User: What surface does this 89-residue minibinder cover on its target, a bacterial DUF2442 domain-containing protein?

Target: MNTVVKLETRIKSVEVTEDSIIAHLIDGRTISVPLVWSWRLTEATPQQRKKFEIIGDGHGVHWPDIDEDISAEGMLYGIPAPRPRQLQTHD

Starting binder: MSEEDRIEYAQFRIRLFKQSLERLMVKAREVEGDPRALRRVERAIEELSREREELGRKLKRFVERGEGSLEALEREIDALAEKFERALQ

The predicted pose of the binder on its target:
Amino acid sequence: MNTVVKLETRIKSVEVTEDSIIAHLIDGRTISVPLVWSWRLTEATPQQRKKFEIIGDGHGVHWPDIDEDISAEGMLYGIPAPRPRQLQTHD
Amino acid sequence: MSEEDRIEYAQFRIRLFKQSLERLMVKAREVEGDPRALRRVERAIEELSREREELGRKLKRFVERGEGSLEALEREIDALAEKFERALQ
């Protein structure tokens, strides 16, 4: 592959399937990660999964009903978000 | 990127630290058998959670009242991201 391409890790749209989170990037690439990497999306209803907002000119995605956020870079480099124990340390 | 886009992205980055806090809580579980490591992780959770909340308030004051500087807030977000990275390694 000898063509110089300007890579833009910015999300155009997302789709949540039964087993995957799929991001379609502005530069034509598609990234798929396992759904289980996001415990919030795993536990969400189909309607909640469909309600998302593309954030920061495609650098991230926000699901307002479940308060989930996924970055384009996080999908690219594979940073899972396992379910935390309740530590009562936030706020 | 427009100022409006930069503000939206800053808000997103501050929210995203929630996931880094969750990863630290998992790490605390993983090091429960080492009291010194556990205390270090627990302190990081407390300090970084507090810094995240303050940064959120600063951004809100910028958006609502024009207090401070977006450029300075972006640098503080970068610095906080570095702190999370160090705590998670």
């Amino acid at each position: 592959m000898n063509t110089v391409v300007k890579l833009e890790t910015r999300i155009k749209s997302v789709e949540v399937t039964e087993d995957s989170i799929i991001a379609h990037l502005i530069d034509g690439r598609t990234i798929s990660v396992p759904l289980v990497w996001s415990w919030r999306l795993t536990e969400a209803t189909p309607q909640q999964r469909k309600k998302f907002e593309i954030i920061g000119d495609g650098h991230g995605v926000h699901w307002p009903d479940i308060d989930e956020d996924i970055s384009a870079e996080g999908m690219l480099y594979g940073i899972p978000a396992p379910r935390p124990r309740q530590l009562q340390t936030h706020d | 990127m427009s100022e409006e886009d930069r503000i939206e992205y800053a808000q997103f980055r501050i929210r995203l630290f929630k996931q880094s806090l969750e990863r630290l809580m998992v790490k605390a579980r993983e090091v429960e058998g080492d009291p010194r490591a556990l205390r270090r992780v627990e302190r990081a959770i407390e300090e970084l959670s507090r810094e995240r909340e303050e940064l959120g308030r600063k951004l809100k004051r910028f958006v609502e009242r024009g207090e401070g500087s977006l450029e300075a807030l972006e640098r503080e977000i970068d610095a906080l991201a570095e702190k999370f990275e160090r705590a998670l390694q």

Advisor: Its first helix lies across strands bearing target I55, H59, H62 and the acidic run D67, E68 and D69, and reaches target R40 and P84. All structures and outcomes here are computed, not measured.

User: Does Q to N at binder position 19 improve binding, or is it a liability?

Advisor: Neither; it's predicted to be neutral, so the starting design remains our baseline. Binder Q19 hydrogen-bonds to target E68 and the backbone of target D69. The shorter asparagine keeps only the backbone bond, suggesting the other is dispensable.

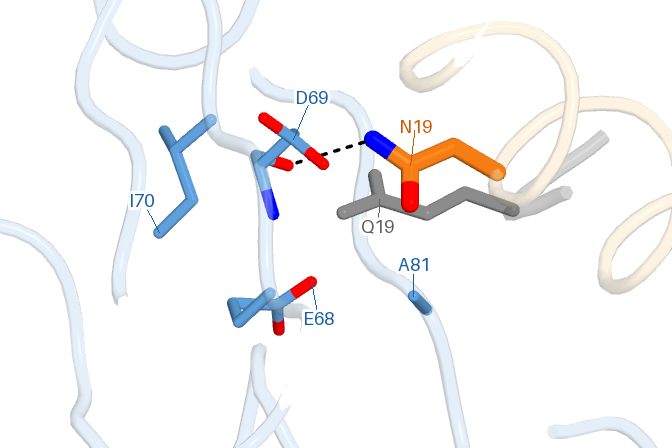
Q to N at position 19, with the old side chain gray, the new one orange and target E68, D69 and I70 blue. In every panel, a dashed line is a polar contact in that particular model; some don't hold up in repeat predictions, and the text doesn't count them.

User: If we make M to S at position 1, Y to L at 9 and F to T at 12, do we lose affinity?

Advisor: Yes, predicted affinity falls sharply, and the mutant cannot be placed reliably. In the baseline, binder M1 grazes target G56, binder Y9 rests on target G56 and H59, and binder F12 covers target I55, G60, D69, I70 and S71. Removing both rings may cost too much packing, though no substitution is isolated.

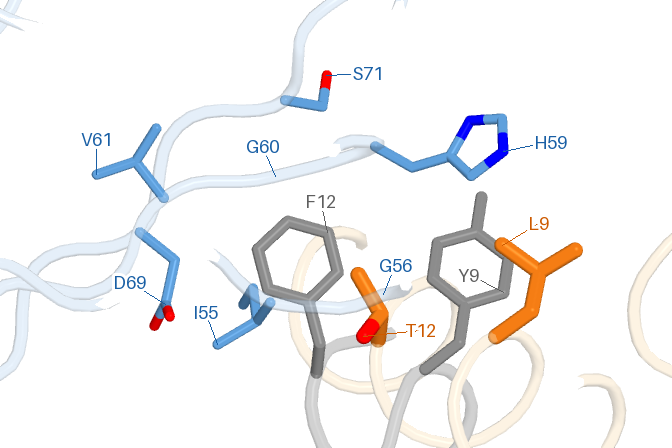
F to T at position 12 and Y to L at 9, near target I55, H59 and D69.

User: If we introduce F to I at position 12, R to N at 15 and Q to M at 19, should we expect improvement?

Advisor: No, expect a steep decline, with no dependable binding mode. Binder R15 lies against target H62 and forms a salt bridge with target D69. Asparagine lacks that charge, methionine cannot replace glutamine's hydrogen bonds, and isoleucine reshapes the packing at 12. Any of these could contribute.

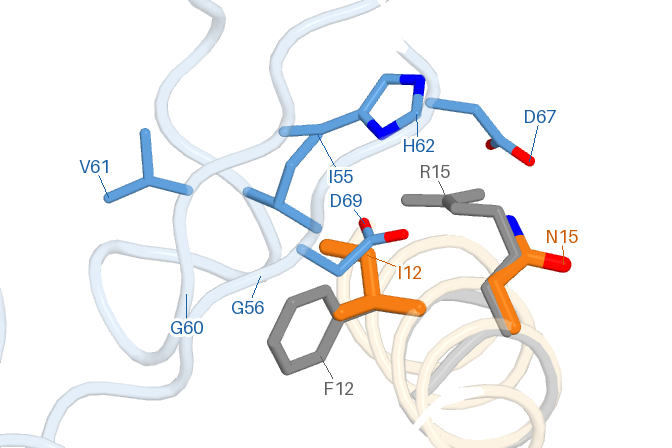
F to I at position 12 and R to N at 15, overlaid on the baseline pose near target I55, H62 and D69.

User: Would E to D at position 53 be a step backward?

Advisor: No, the prediction is more like standing still, and the baseline stays. This position is on the binder's second helix, where neither acid makes lasting contact with the target.

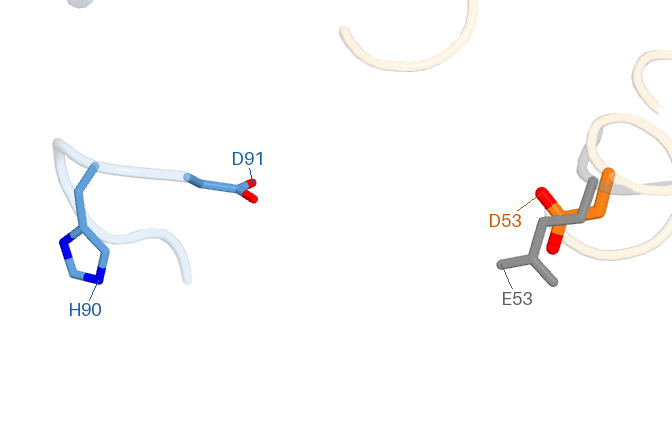
E to D at position 53, with target H90 and D91.

User: Which direction does binding move with R to N at position 15, K to D at 18 and R to I at 23?

Advisor: Far downward in the prediction, leaving the placement uncertain. Binder K18 pairs with target D67 and hydrogen-bonds to its backbone, despite lying against the positive target R40. Binder R23 only brushes target I79 and P80. Losing the charge at 15 and reversing it at 18 probably suits the acidic strand poorly.

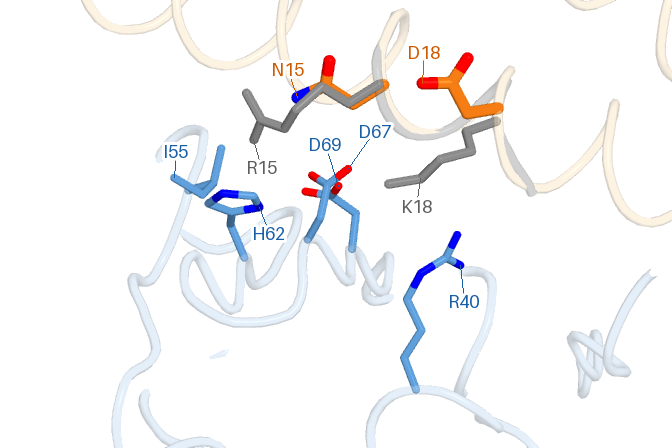
R to N at position 15 and K to D at 18, overlaid on the baseline pose near target R40, D67 and D69.

User: Briefly: R to M at position 15, L to H at 16, K to V at 18, and binding?

Advisor: Predicted binding is badly impaired, with no trustworthy pose. Methionine and valine cannot form the salt bridges to target D69 and D67, and histidine puts a polar ring where binder L16 meets target D69. Their effects can't be separated.

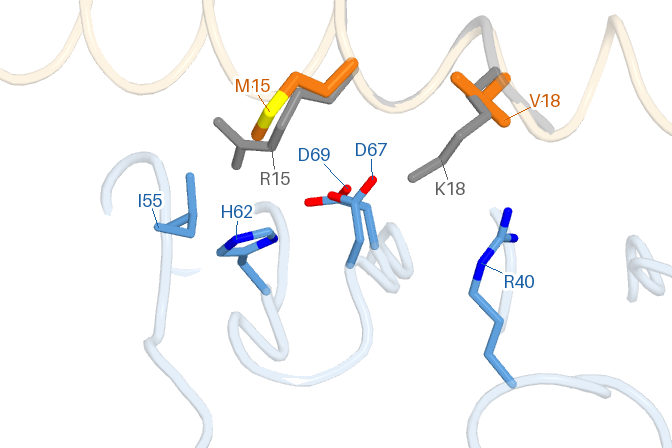
R to M at position 15 and K to V at 18, overlaid on the baseline pose near target H62, D67 and D69.

User: Does F to L at position 12 improve binding, or is it a liability?

Advisor: It improves predicted binding, and this mutant becomes the baseline. Leucine keeps target I55 and D69 but gives up target G60, I70 and S71. Binder D5 now touches target D57, while binder Y9 leaves target G56. A smaller hydrophobic residue may seat the helix better, but the contacts alone don't explain the gain.

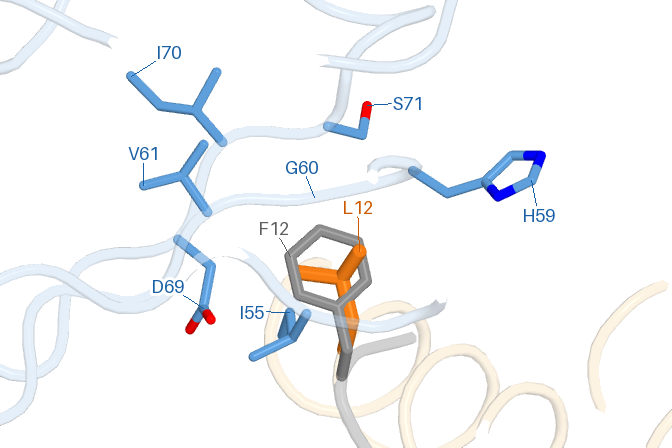
F to L at position 12, among target I55, G60, D69 and S71.

User: If we make E to L at position 8, do we lose affinity?

Advisor: Yes, computed affinity falls steeply, and no reliable pose emerges. Binder E8 hydrogen-bonds to the backbone of target G56. Leucine's side chain cannot, which may loosen this end of the helix.

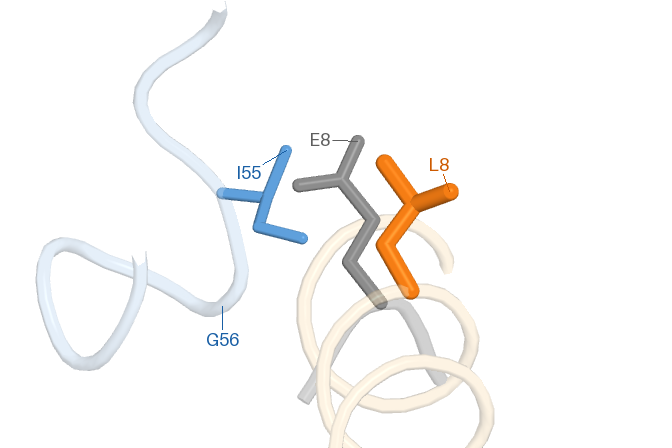
E to L at position 8, beside target I55 and G56.

User: With E to S at position 8, M to V at 25 and R to L at 29, should we expect improvement?

Advisor: No, expect a large decline. Serine retains the bond to target G56, so that bond alone isn't enough. Valine loses methionine's packing on target P84, leucine loses arginine's faint touch on target R85, and binder L12 shifts from target D69 to H59. Which change matters most is unresolved.

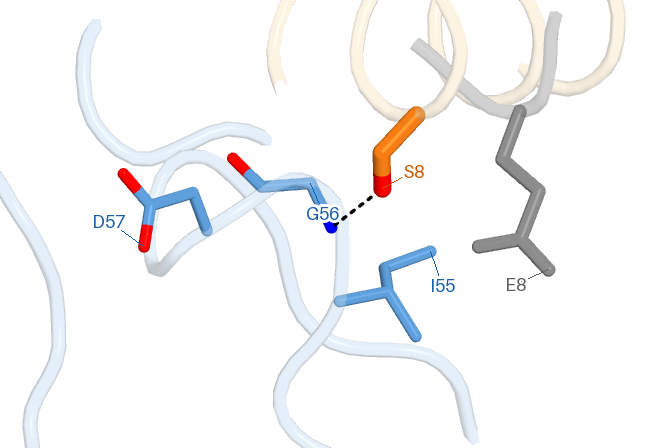
E to S at position 8, beside target I55, G56 and D57.

User: Would Y to T at position 9 be a step backward?

Advisor: Yes, modelled binding worsens. Tyrosine rests against target H59, whereas threonine only skims target G56 and H59, probably because it is too short to replace the ring.

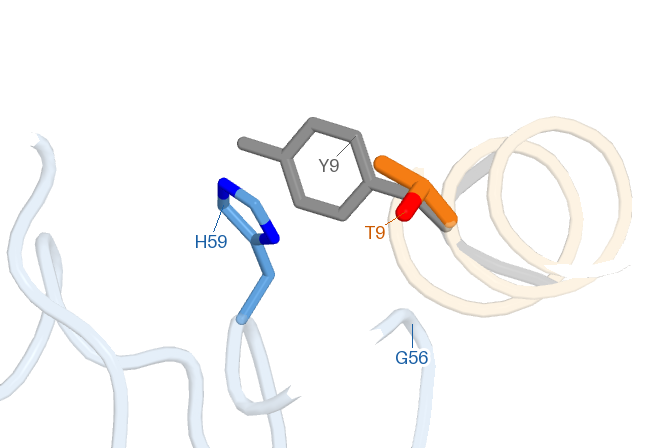
Y to T at position 9, beside target G56 and H59.

User: Which direction does binding move with R to Q at position 15?

Advisor: Sharply downward, by prediction. Glutamine still touches target D69, but loses the salt bridge to it and the packing against target H62. This lone substitution suggests that arginine's charge and reach matter greatly.

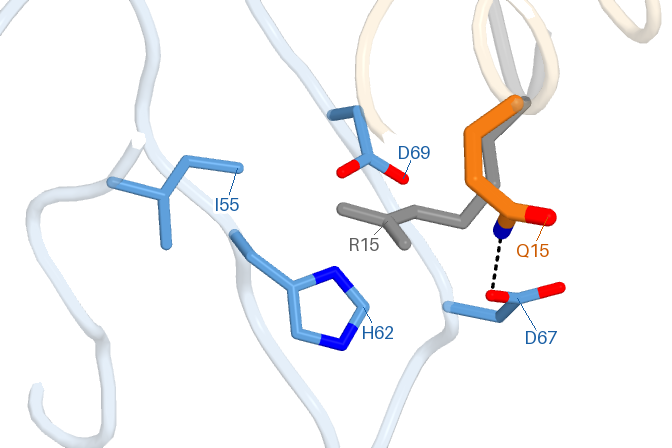
R to Q at position 15, near target H62 and D69.

User: Briefly: D to E at position 5, L to E at 16, K to R at 18, and binding?

Advisor: They severely impair predicted binding, and the pose is unresolved. Position 5 stays acidic beside target D57, and 18 stays positive, though bulkier, near target R40 and D67. Glutamate at 16 could repel target D69, but it isn't tested alone.

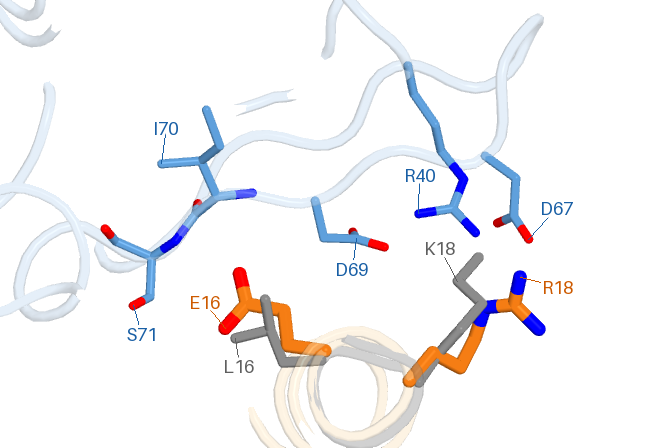
K to R at position 18 and L to E at 16, overlaid on the baseline pose near target R40, D67 and D69.

User: Do E to W at position 8, L to F at 16 and R to L at 23 improve binding, or are they a liability?

Advisor: They're a major predicted liability, with no convincing placement. Large rings may fit poorly against target G56 and D69, and the binder also loses the arginine that grazes target I79, P80 and A81.

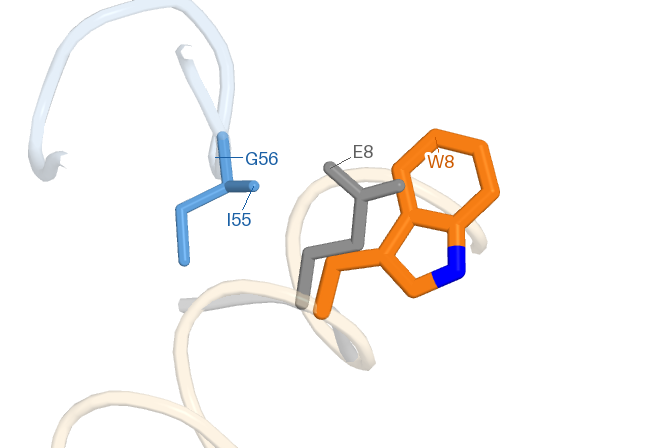
E to W at position 8, overlaid on the baseline pose beside target I55 and G56.

User: If we make E to K at position 4, R to E at 29 and V to T at 41, do we lose affinity?

Advisor: No, we gain predicted affinity, and all three enter the baseline. Binder R29 hardly reaches the like-charged target R85. Glutamate forms a salt bridge with it, bonds to its backbone and packs against it and target P84. Binder E32 now pairs with target R85 too. Positions 4 and 41 have no stable contact before or after, so the charge reversal is a plausible explanation, though not isolated.

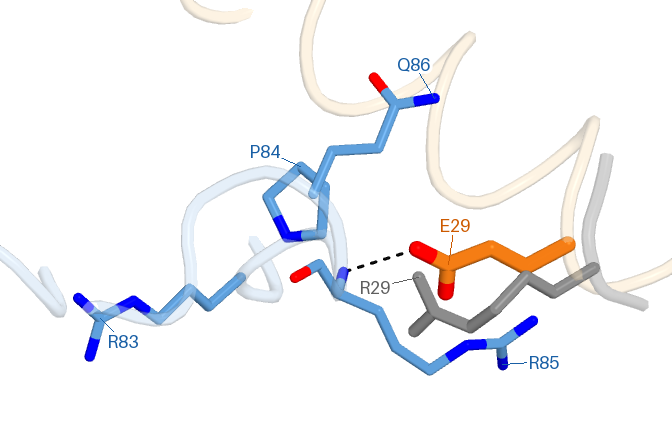
R to E at position 29, near target P84 and R85.

User: If we introduce R to S at position 15, K to D at 18 and R to L at 23, should we expect improvement?

Advisor: No, expect a severe decline, without a credible pose. The new side chains cannot supply the salt bridges to target D69 and D67, or the hydrogen bond binder R23 now makes to the backbone of target I79. Aspartate may also repel target D67.

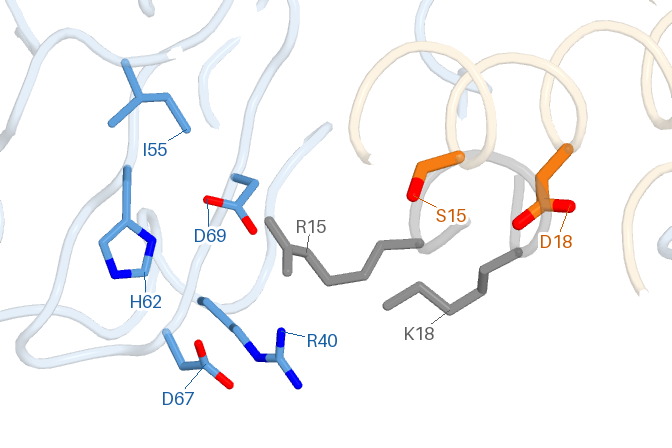
R to S at position 15 and K to D at 18, near target R40, D67 and D69.

User: Would L to M at position 16, S to A at 49 and R to K at 52 be a step backward?

Advisor: No, a predicted step forward, and all three join the baseline. Leucine touches only target D69, while methionine also reaches target I70 and S71, perhaps because its flexible, unbranched chain follows the strand. Positions 49 and 52 still make no steady contact, though their contribution can't be excluded.

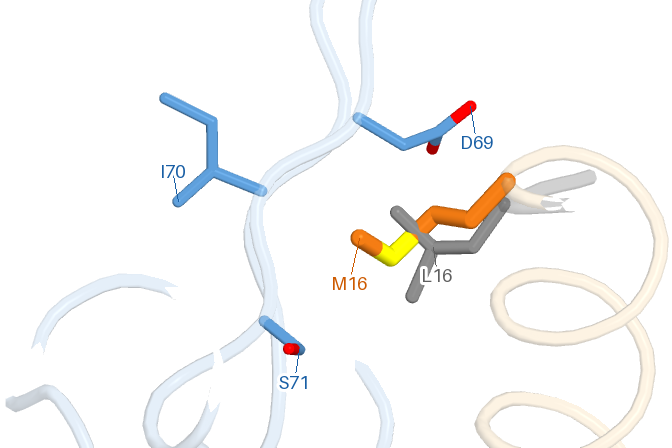
L to M at position 16, against target D69, I70 and S71.

User: Which direction does binding move with E to Y at position 8?

Advisor: Predicted binding moves far downward. Tyrosine leans on target G56 instead of bonding to its backbone. Binder L12 gains target H59, but binder M1 loses it, binder D5 leaves target G56, and binder Q19 loses its bond to target E68. The ring may be nudging the whole helix.

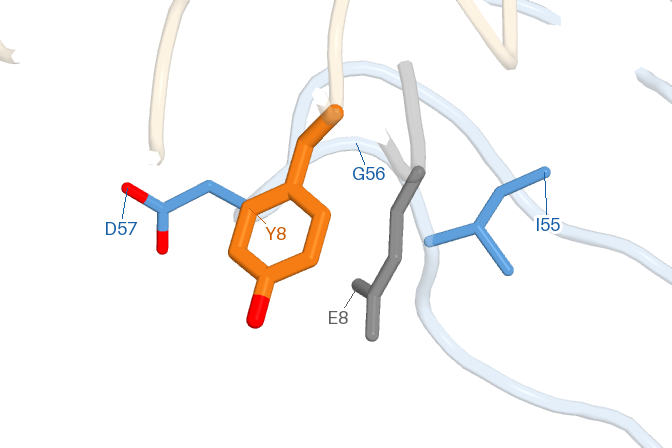
E to Y at position 8, beside target I55, G56 and D57.

User: Which design is best overall?

Advisor: The baseline carrying binder K4, L12, M16, E29, T41, A49 and K52. It has a confidently modelled interface and is predicted to bind far better than the start.

Its sequence: MSEKDRIEYAQLRIRMFKQSLERLMVKAEEVEGDPRALRRTERAIEELAREKEELGRKLKRFVERGEGSLEALEREIDALAEKFERALQ

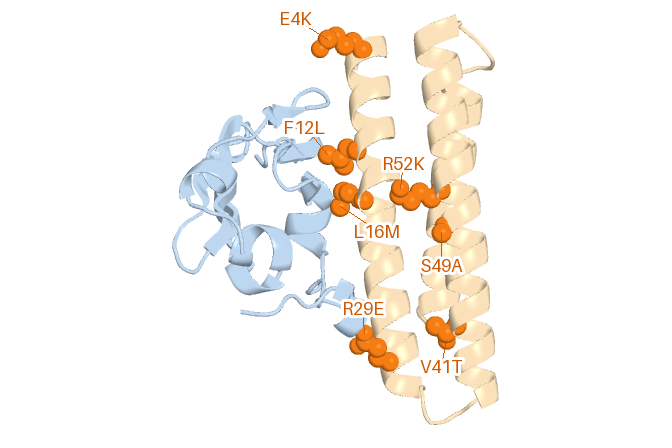
The final complex, with the target pale blue, the binder pale orange and side chains that differ from the start as orange spheres.

User: What does this target want from a binder?

Advisor: The predictions favor a helix that matches the target's local charges. Binder R15 facing target D69 has the clearest support. Binder K18 facing target D67, and binder E29 and E32 facing target R85, have support only from combined substitutions.

For packing, they favor leucine over phenylalanine at 12, tyrosine over threonine at 9 and, less certainly, methionine at 16. Glutamate is preferred at 8, bonding to the backbone of target G56, while either amide serves at 19. They argue against large hydrophobic residues at 8 and losing the positive charge at 15, and more tentatively against acids at 16 or 18, beside the target's acidic strand.